The target was a polyketide cyclase from Actinomycetes.

Target sequence: MVKVEVQSVFACTPEAYLEFVMDPERYSEVDDKINDIGWVRRDGDVCQFLFRPSLPGMSLPEPRAVSRMSLTPGERVDVRLAPVARNALNRLVSKFSARFSCVPVDGGIRVTRMISFDFNPVVRWFFEPRVRQALQASVEREHVLAKPLLEQGGQR

Starting minibinder sequence: NRSSRRREIQAFLDALERYLREEMDRVLDEAVEAEEEAEEGDDDEAEDRIARNLGIAAFLFLLAVIVAFIRDLLSQ

Co-folded model of the target and the binder:
């Protein structure tokens, strides 16, 4: 299993951060693992979107998948693959989960971004060491890019 | 002129992998349509189409993985 967790402090509100995450077209500007968004469907605190996954260190030609984001207001966004037939092959490759959470601190919020992949044994044999080496930097870059966007434009 | 031929083979394999990936996406789009039909009623034909298209997509995925593996071998 590969699990990465990165923390940063952003000078914005919890709501501004979490709504930024819940908007895949904006969030994909800072996250290079999300490509070619096909559609976005949001219903209250749940958002689903079609995208092409691109995982650093892994060259498997995965098909497009549907991601499902669930918002807990003021606290976090939880991410998994939607339970639909389209995602069957993506689920065969790995069990994926992610979380974006925040807590208030003096002058802003402390953000914690977690992402994990539990690869099947074949994929793990070939790719897990490469993914382990590359994923940390990808998530750290995500925070470097997101910070000025959230701090310069206020919240939205 | 072995170096030039190697690049041509790699370009071909890149195009083939892209084609296979696009075909997987198309076949999976059809499975989504069949899934929507099955949800509207107890439709055995829609469920058969879901299973068939998932099988085709799995075969295309296997081919694409093989192509990617061959490409990696030719690169080093």
């Amino acid at each position: 299993m590969v699990k990465v967790e990165v923390q940063s402090v952003f000078a914005c509100t919890p709501e501004a951060y979490l709504e930024f995450v819940m908007d895949p077209e904006r969030y994909s500007e800072v996250d290079d693992k999300i490509n070619d968004i096909g559609w976005v469907r949001r219903d209250g605190d749940v958002c689903q979107f079609l995208f092409r996954p691109s995982l650093p260190g892994m060259s498997l030609p995965e098909p497009r998948a549907v991601s499902r984001m669930s918002l807990t207001p003021g606290e976090r966004v939880d991410v998994r693959l939607a339970p639909v037939a389209r995602n069957a092959l993506n689920r065969l490759v790995s069990k994926f989960s992610a979380r974006f959470s925040c807590v208030p601190v003096d002058g802003g919020i402390r953000v914690t971004r977690m992402i994990s992949f539990d690869f099947n044994p074949v994929v793990r044999w070939f790719f897990e060491p490469r993914v382990r080496q590359a994923l940390q930097a990808s998530v750290e870059r995500e925070h470097v890019l997101a910070k000025p966007l959230l701090e310069q434009g206020g919240q939205r | 002129n072995r170096s030039s031929r190697r690049r041509e083979i790699q370009a071909f394999l890149d195009a083939l992998e892209r084609y296979l990936r696009e075909e997987m996406d198309r076949v999976l789009d059809e499975a989504v349509e069949a899934e929507e039909e099955a949800e509207e009623g107890d439709d055995d034909e829609a469920e058969d189409r879901i299973a068939r298209n998932l099988g085709i997509a799995a075969f295309l995925f296997l081919l694409a993985v093989i192509v990617a593996f061959i490409r990696d071998l030719l690169s080093q």

Every structure and effect on binding described here was computed, and none was measured.

The first variant was R21E/V65I/S75N. Arg21, in the binder's first helix, lay against the target's Pro61 and similarly charged Arg52. In the second helix, Val65 touched the target's Leu60 and Pro61, while Ser75 had no lasting contact. For this variant, the predicted binding was worse. Glu21 kept Pro61 and hydrogen-bonded to the target's Glu62 backbone but formed no salt bridge with Arg52, and Ile65 touched only Leu60. Removing a likely repulsion was apparently not enough in this combination, and the starting sequence remained the working design.

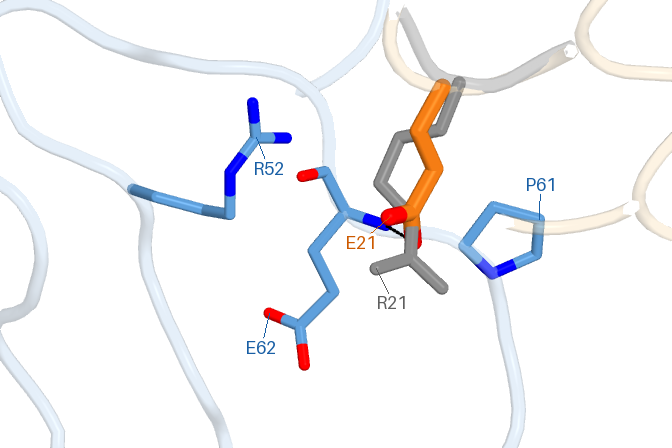
R21E beside the target's Arg52, Pro61 and Glu62, with the old side chain gray, the new one orange and target residues blue. In every panel, a dashed line is a polar contact in that particular model; the text goes by what most predictions agree on, which may be fewer bonds.

Next came D25R/A58E. The binder's Asp25 formed salt bridges with the target's Arg52 and Arg64 and hydrogen-bonded to the Arg64 backbone, while its Ala58 grazed the target's Leu89. The pair hurt predicted binding severely, leaving no reliable placement for the binder. An arginine between two arginines would probably turn attraction into repulsion, though a charge beside Leu89 may also have been costly.

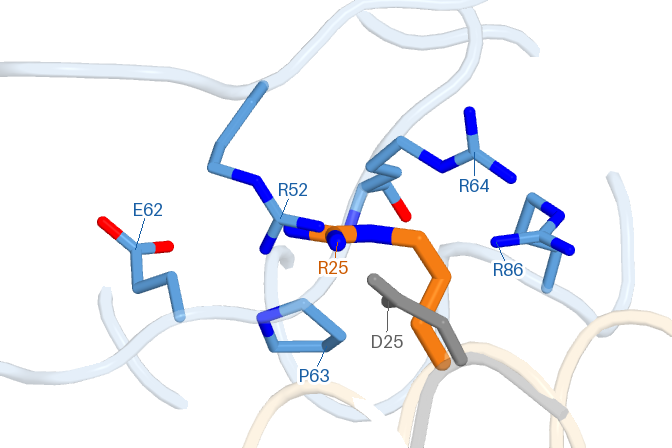
D25R laid onto the earlier design's pose, near the target's Arg52, Arg64 and Arg86.

D25H/E35I replaced the same aspartate along with the binder's Glu35, which hydrogen-bonded to the backbone of the target's Ala85. The change greatly weakened modelled binding, and the complex became uncertain. Histidine lacks the negative charge that suits the arginines, and an isoleucine side chain cannot hydrogen-bond, so either loss could have been responsible.

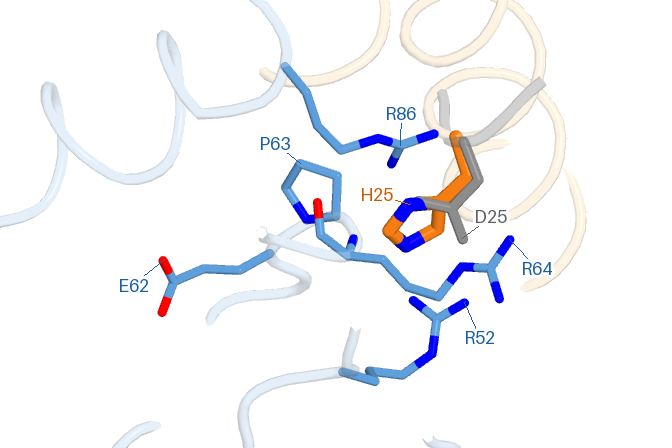
D25H laid onto the earlier design's pose, with the target's Arg52, Pro63 and Arg64.

E17H/L28Y altered the binder's first helix, where Glu17 rested on the target's Pro61 and Leu28 on its Pro63 and Arg86. Bearing these mutations, the binder was predicted to bind far less strongly, with no dependable pose. Tyrosine may have been too bulky for the leucine's space, although the histidine's share could not be separated.

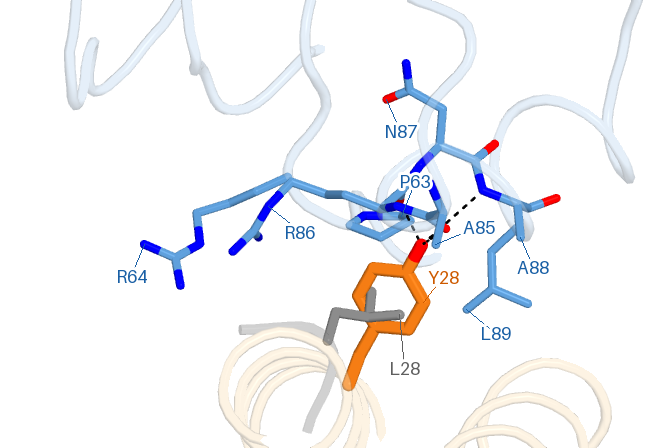
L28Y among the target's Pro63, Arg86 and Leu89.

E35F/V65L changed the binder's hydrogen-bonding partner for target Ala85 and its valine beside target Leu60 and Pro61. When these were introduced, the model gave much looser binding and no trustworthy arrangement. Phenylalanine gave up the polar group, while leucine branches farther from the backbone than valine and may have fitted the target's loop poorly.

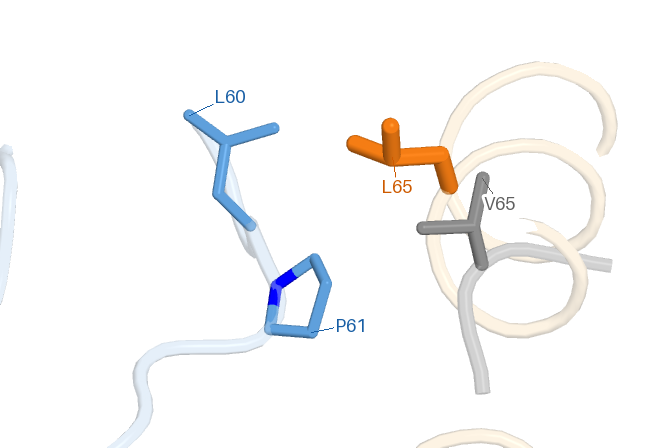
V65L next to the target's Leu60 and Pro61.

E35M/A64E again replaced the glutamate facing the target's Ala85, together with the binder's Ala64, which sat against the target's Pro61. For this variant, the computed interface was far worse, and its geometry was unresolved. Besides the missing hydrogen-bonding group, a plausible cause was a long, charged side chain pressed against a nonpolar ring where a methyl group had sufficed.

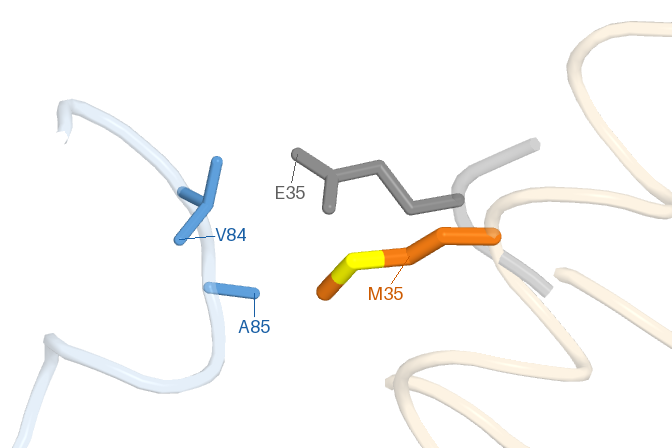
E35M near the target's Val84 and Ala85.

Then came L28F/A68E. The binder's Leu28 leaned on the target's Pro63 and Arg86, and its Ala68 only brushed the target's Ser59. The pair badly hurt predicted binding, and no convincing complex emerged. A second setback with an aromatic ring at position 28 suggested limited room there, though neither ring was tested alone.

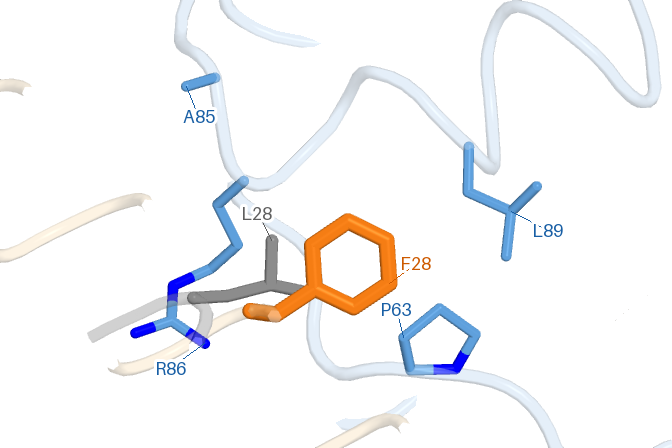
L28F with the target's Pro63, Ala85, Arg86 and Leu89.

A58K/A64S replaced two alanines in the binder's second helix, the first just reaching the target's Leu89 and the second lying on its Pro61. The change hurt modelled binding. Lys58 packed on Leu89, and Ser64 stayed on Pro61. The binder's Met24 gained both of those target residues and its Asp29 paired with the target's Arg64, but its Asp25 stopped packing on Arg64. Polar groups on nonpolar surfaces may have cost more in lost hydration than the added contacts repaid.

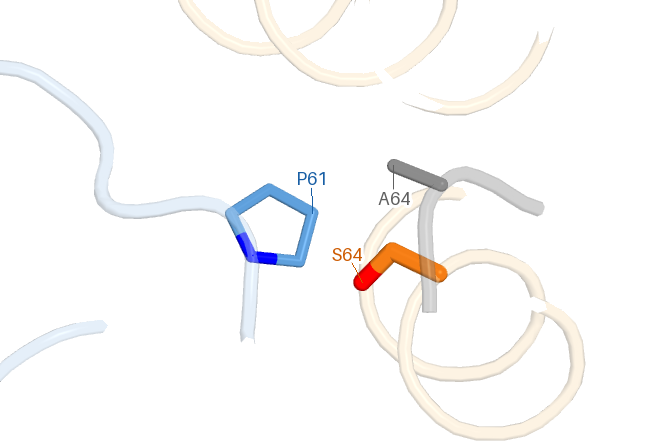
A64S against the target's Pro61.

A58M/A68E lengthened the binder alanines that skimmed the target's Leu89 and Ser59. Bearing these mutations, the binder was expected to bind less strongly. Met58 reached the target's Leu92, Glu68 hydrogen-bonded to Ser59 and touched the target's Phe127, and the binder's Met24 gained target Pro61. These additions did not explain the decline. Because Glu68 was compatible with a defined pose here, however, Phe28 became the likelier cause of the earlier collapse.

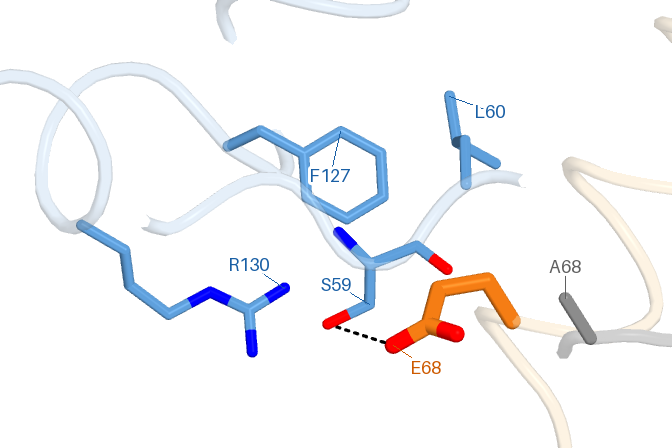
A68E with the target's Ser59, Leu60, Phe127 and Arg130.

E17Q/E35M neutralized the binder glutamates that met the target's Pro61 and Ala85. With them introduced, predicted binding was looser. Gln17 still lay on Pro61, Met35 touched Ala85 without the backbone hydrogen bond, and the binder's Asp29 gained a salt bridge to the target's Arg64. Losing that hydrogen bond, or negative charge near an arginine-rich surface, may have mattered. The milder decline than with E35M/A64E also cast suspicion on Glu64 in that variant.

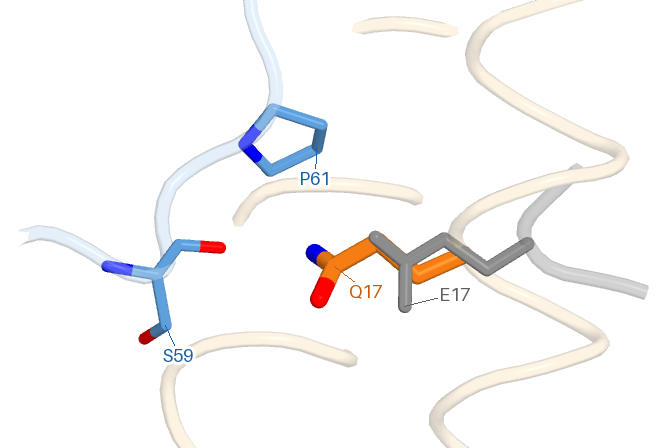
E17Q beside the target's Ser59 and Pro61.

N1S/V65I changed the binder's terminal Asn1, which had no persistent target contact, and Val65, which touched the target's Leu60 and Pro61. For this variant, the predicted interface was better, and it became the working design. Ser1 stayed clear of the target, while Ile65 kept both partners. Isoleucine retains valine's branching and adds a carbon, which probably improved the nonpolar fit. Its presence in the weaker first variant showed that any benefit depended on the accompanying mutations.

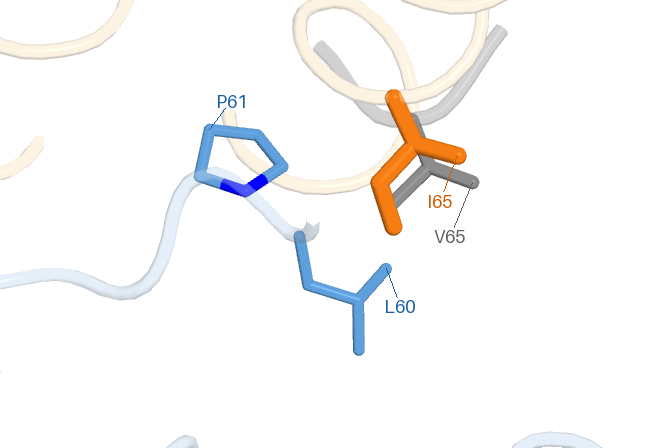
V65I against the target's Leu60 and Pro61.

D25E/L28Q followed. In the working design, Asp25 formed a salt bridge with the target's Arg52 and both packed on and hydrogen-bonded to its Arg64, while Leu28 rested on the target's Pro63. The pair sharply hurt computed binding and left the binder's position in doubt. Glutamate preserved the charge, so either the aspartate's shorter reach or the leucine's nonpolar surface, or both, seemed important.

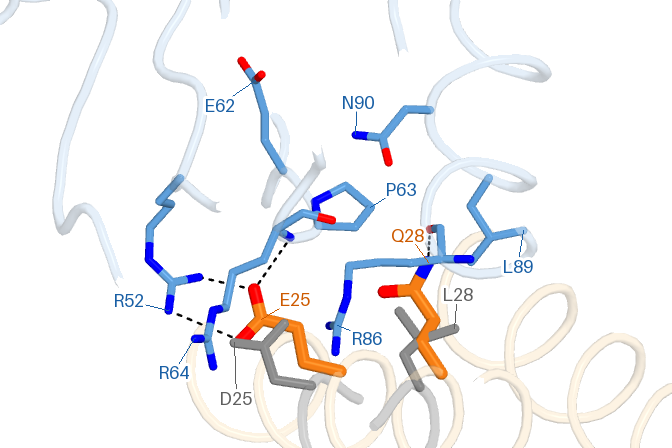
D25E/L28Q with the target's Arg52, Pro63, Arg64 and Arg86.

L54V/A68Q altered the binder's second helix, where Leu54 touched the target's Ala88 and Ala68 now had no regular partner. The change helped predicted binding, and both mutations were carried forward. Val54 kept Ala88, and Gln68 reached the target's Ser59 and Phe127. Elsewhere, the binder's Ile65 gained Phe127, its Asp29 paired with target Arg64, its Met24 shifted from target Pro63 to Pro61, and its Phe61 left that proline. A neutral, flexible glutamine may have suited this partly polar, partly aromatic site, though Val54 could have contributed.

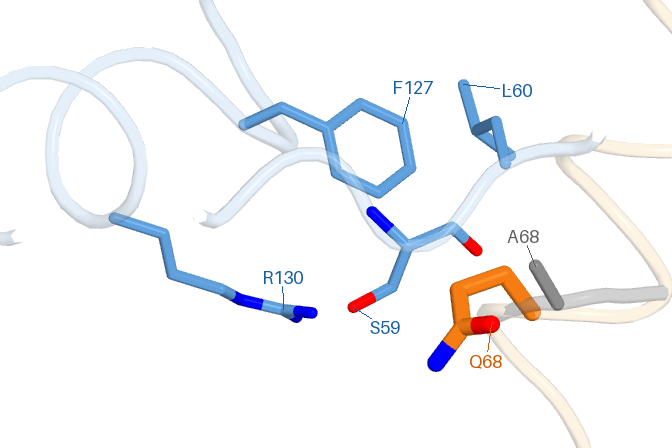
A68Q with the old binder laid onto the new pose, near the target's Ser59, Leu60, Phe127 and Arg130.

D43S/A64I changed Asp43, a binder loop residue with no sustained target contact, and Ala64, which lay on the target's Pro61. Bearing these mutations, the binder was modelled as binding far less strongly, without a credible pose. Variants with glutamate, serine and now isoleucine at position 64 had all fared worse, suggesting a space suited to something both small and nonpolar. An effect of Ser43 on the binder's loop could not be excluded.

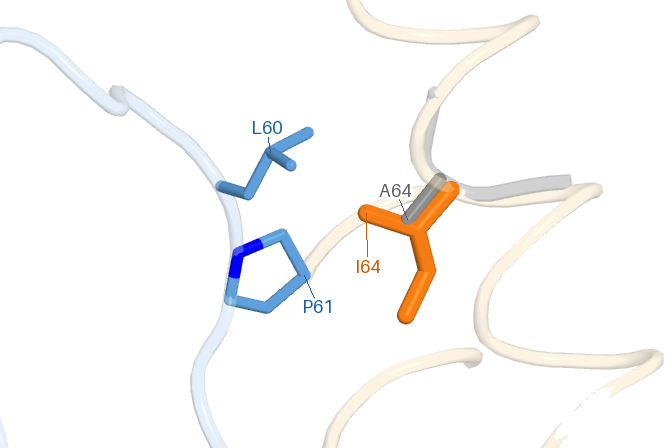
A64I laid onto the earlier design's pose, beside the target's Leu60 and Pro61.

E17D/R21E/F69M involved both binder helices. Glu17 touched the target's Pro61, Arg21 lay on that proline and close to the target's Arg52, and Phe69 met the target's Phe126. Introducing these mutations gave tighter predicted binding, and the variant became the working design. Asp17 kept Pro61, Glu21 formed a salt bridge with Arg52, and Met69 spanned the target's Trp125 and Phe126. The binder's Asp25 regained its salt bridge to target Arg64, and Met24 regained target Pro63. Meanwhile, its Ile65 lost target Leu60, and Gln68 stopped packing on target Ser59 and Phe127. Turning repulsion into attraction plausibly helped, since R21E had not made this bridge in the first variant, but the flexible methionine or shorter aspartate might also have been responsible.

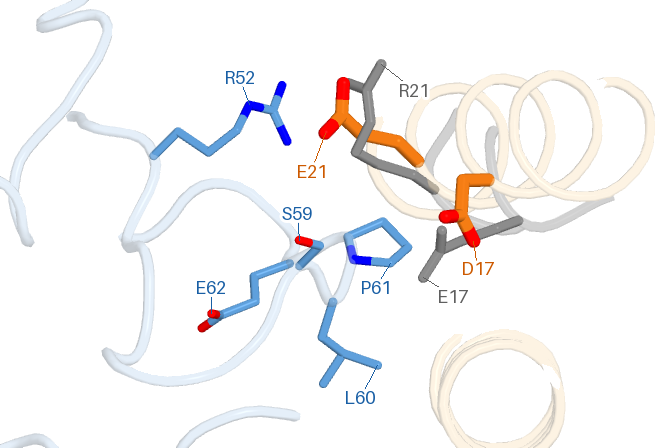
E17D/R21E with the target's Arg52, Ser59, Pro61 and Glu62.

R6K/E8A changed Arg6 and Glu8, early in the binder's first helix, neither of which consistently touched the target. For this variant, predicted binding was about the same. Lys6 and Ala8 also stayed off the interface, which probably explained the tolerance, and they were not adopted.

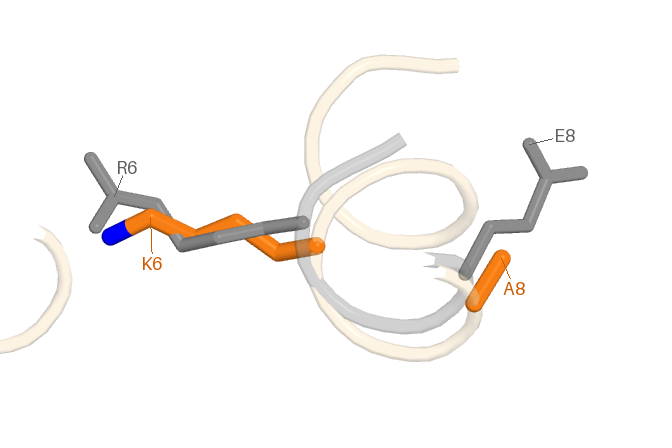
R6K/E8A, with no target residue close enough to be drawn.

A57M/Q68Y enlarged the binder's Ala57, which just reached the target's Leu89, and Gln68, which now hydrogen-bonded to the target's Ser59 backbone and lay on its Phe126. The pair greatly hurt predicted binding. Met57 packed on the target's Pro63 and Leu89, while Tyr68 touched its Ser59, Leu60 and Phe127 and hydrogen-bonded to its Arg130. The binder's Leu28 gained target Arg86, but the Ser59 hydrogen bond disappeared, binder Phe61 lost Phe127, and binder Met69 lost target Trp125. The added bulk may have displaced better-fitting neighbors.

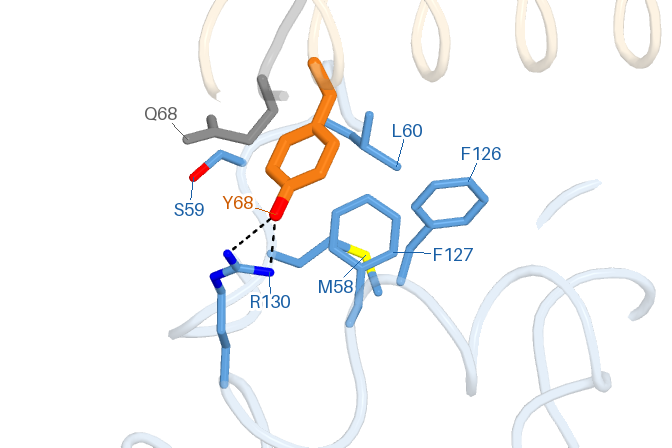
Q68Y with the target's Ser59, Leu60, Phe126, Phe127 and Arg130.

The best design was therefore the one carrying N1S/E17D/R21E/L54V/V65I/A68Q/F69M. It had a confidently modelled interface and was predicted to bind far better than the start.

Final sequence: SRSSRRREIQAFLDALDRYLEEEMDRVLDEAVEAEEEAEEGDDDEAEDRIARNVGIAAFLFLLAIIVQMIRDLLSQ

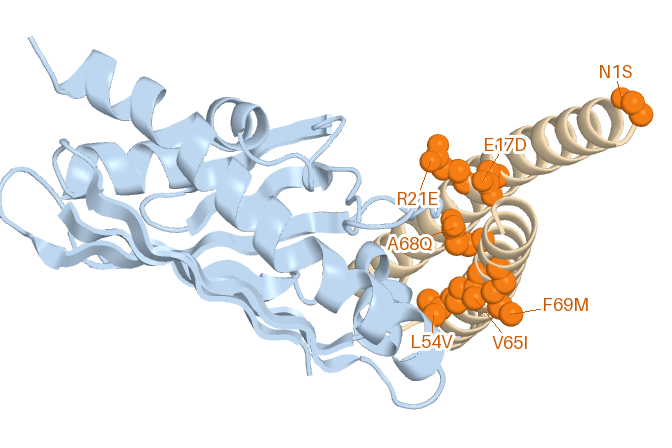
The whole final complex, with the target pale blue, the binder pale orange and side chains that differ from the start as orange spheres.

Overall, the predictions favored a binder with acidic residues facing the target's arginines. On the first helix, Glu21 paired with target Arg52, Asp25 with Arg52 and Arg64, and Asp29 with Arg64 and Arg86, while the second helix's Asp72 met Arg130. The binder's Glu35 hydrogen-bonded to the target's Ala85 backbone, and its Asp17, Met24, Leu28 and Ala64 covered the target's Pro61 and Pro63.

The target's nonpolar surface called for closely fitting side chains on the binder's second helix. Phe61 lay against target Leu60, Leu89, Val93 and Phe127, Val54 met Ala88, and Ile65 and Met69 covered the aromatic patch of Trp125, Phe126 and Phe127. At its edge, the binder's Gln68 supplied a neutral hydrogen-bonding group for the target's Ser59 backbone.

The predictions disfavored variants that replaced the binder's Asp25, put aromatic or polar residues at 28, made 35 nonpolar, enlarged the alanines at 57, 58 or 64, or placed glutamate or tyrosine at 68. Because mutations always came in groups, these preferences remained inferences, but they pointed toward matching charge and side-chain size and away from adding bulk merely to gain contacts.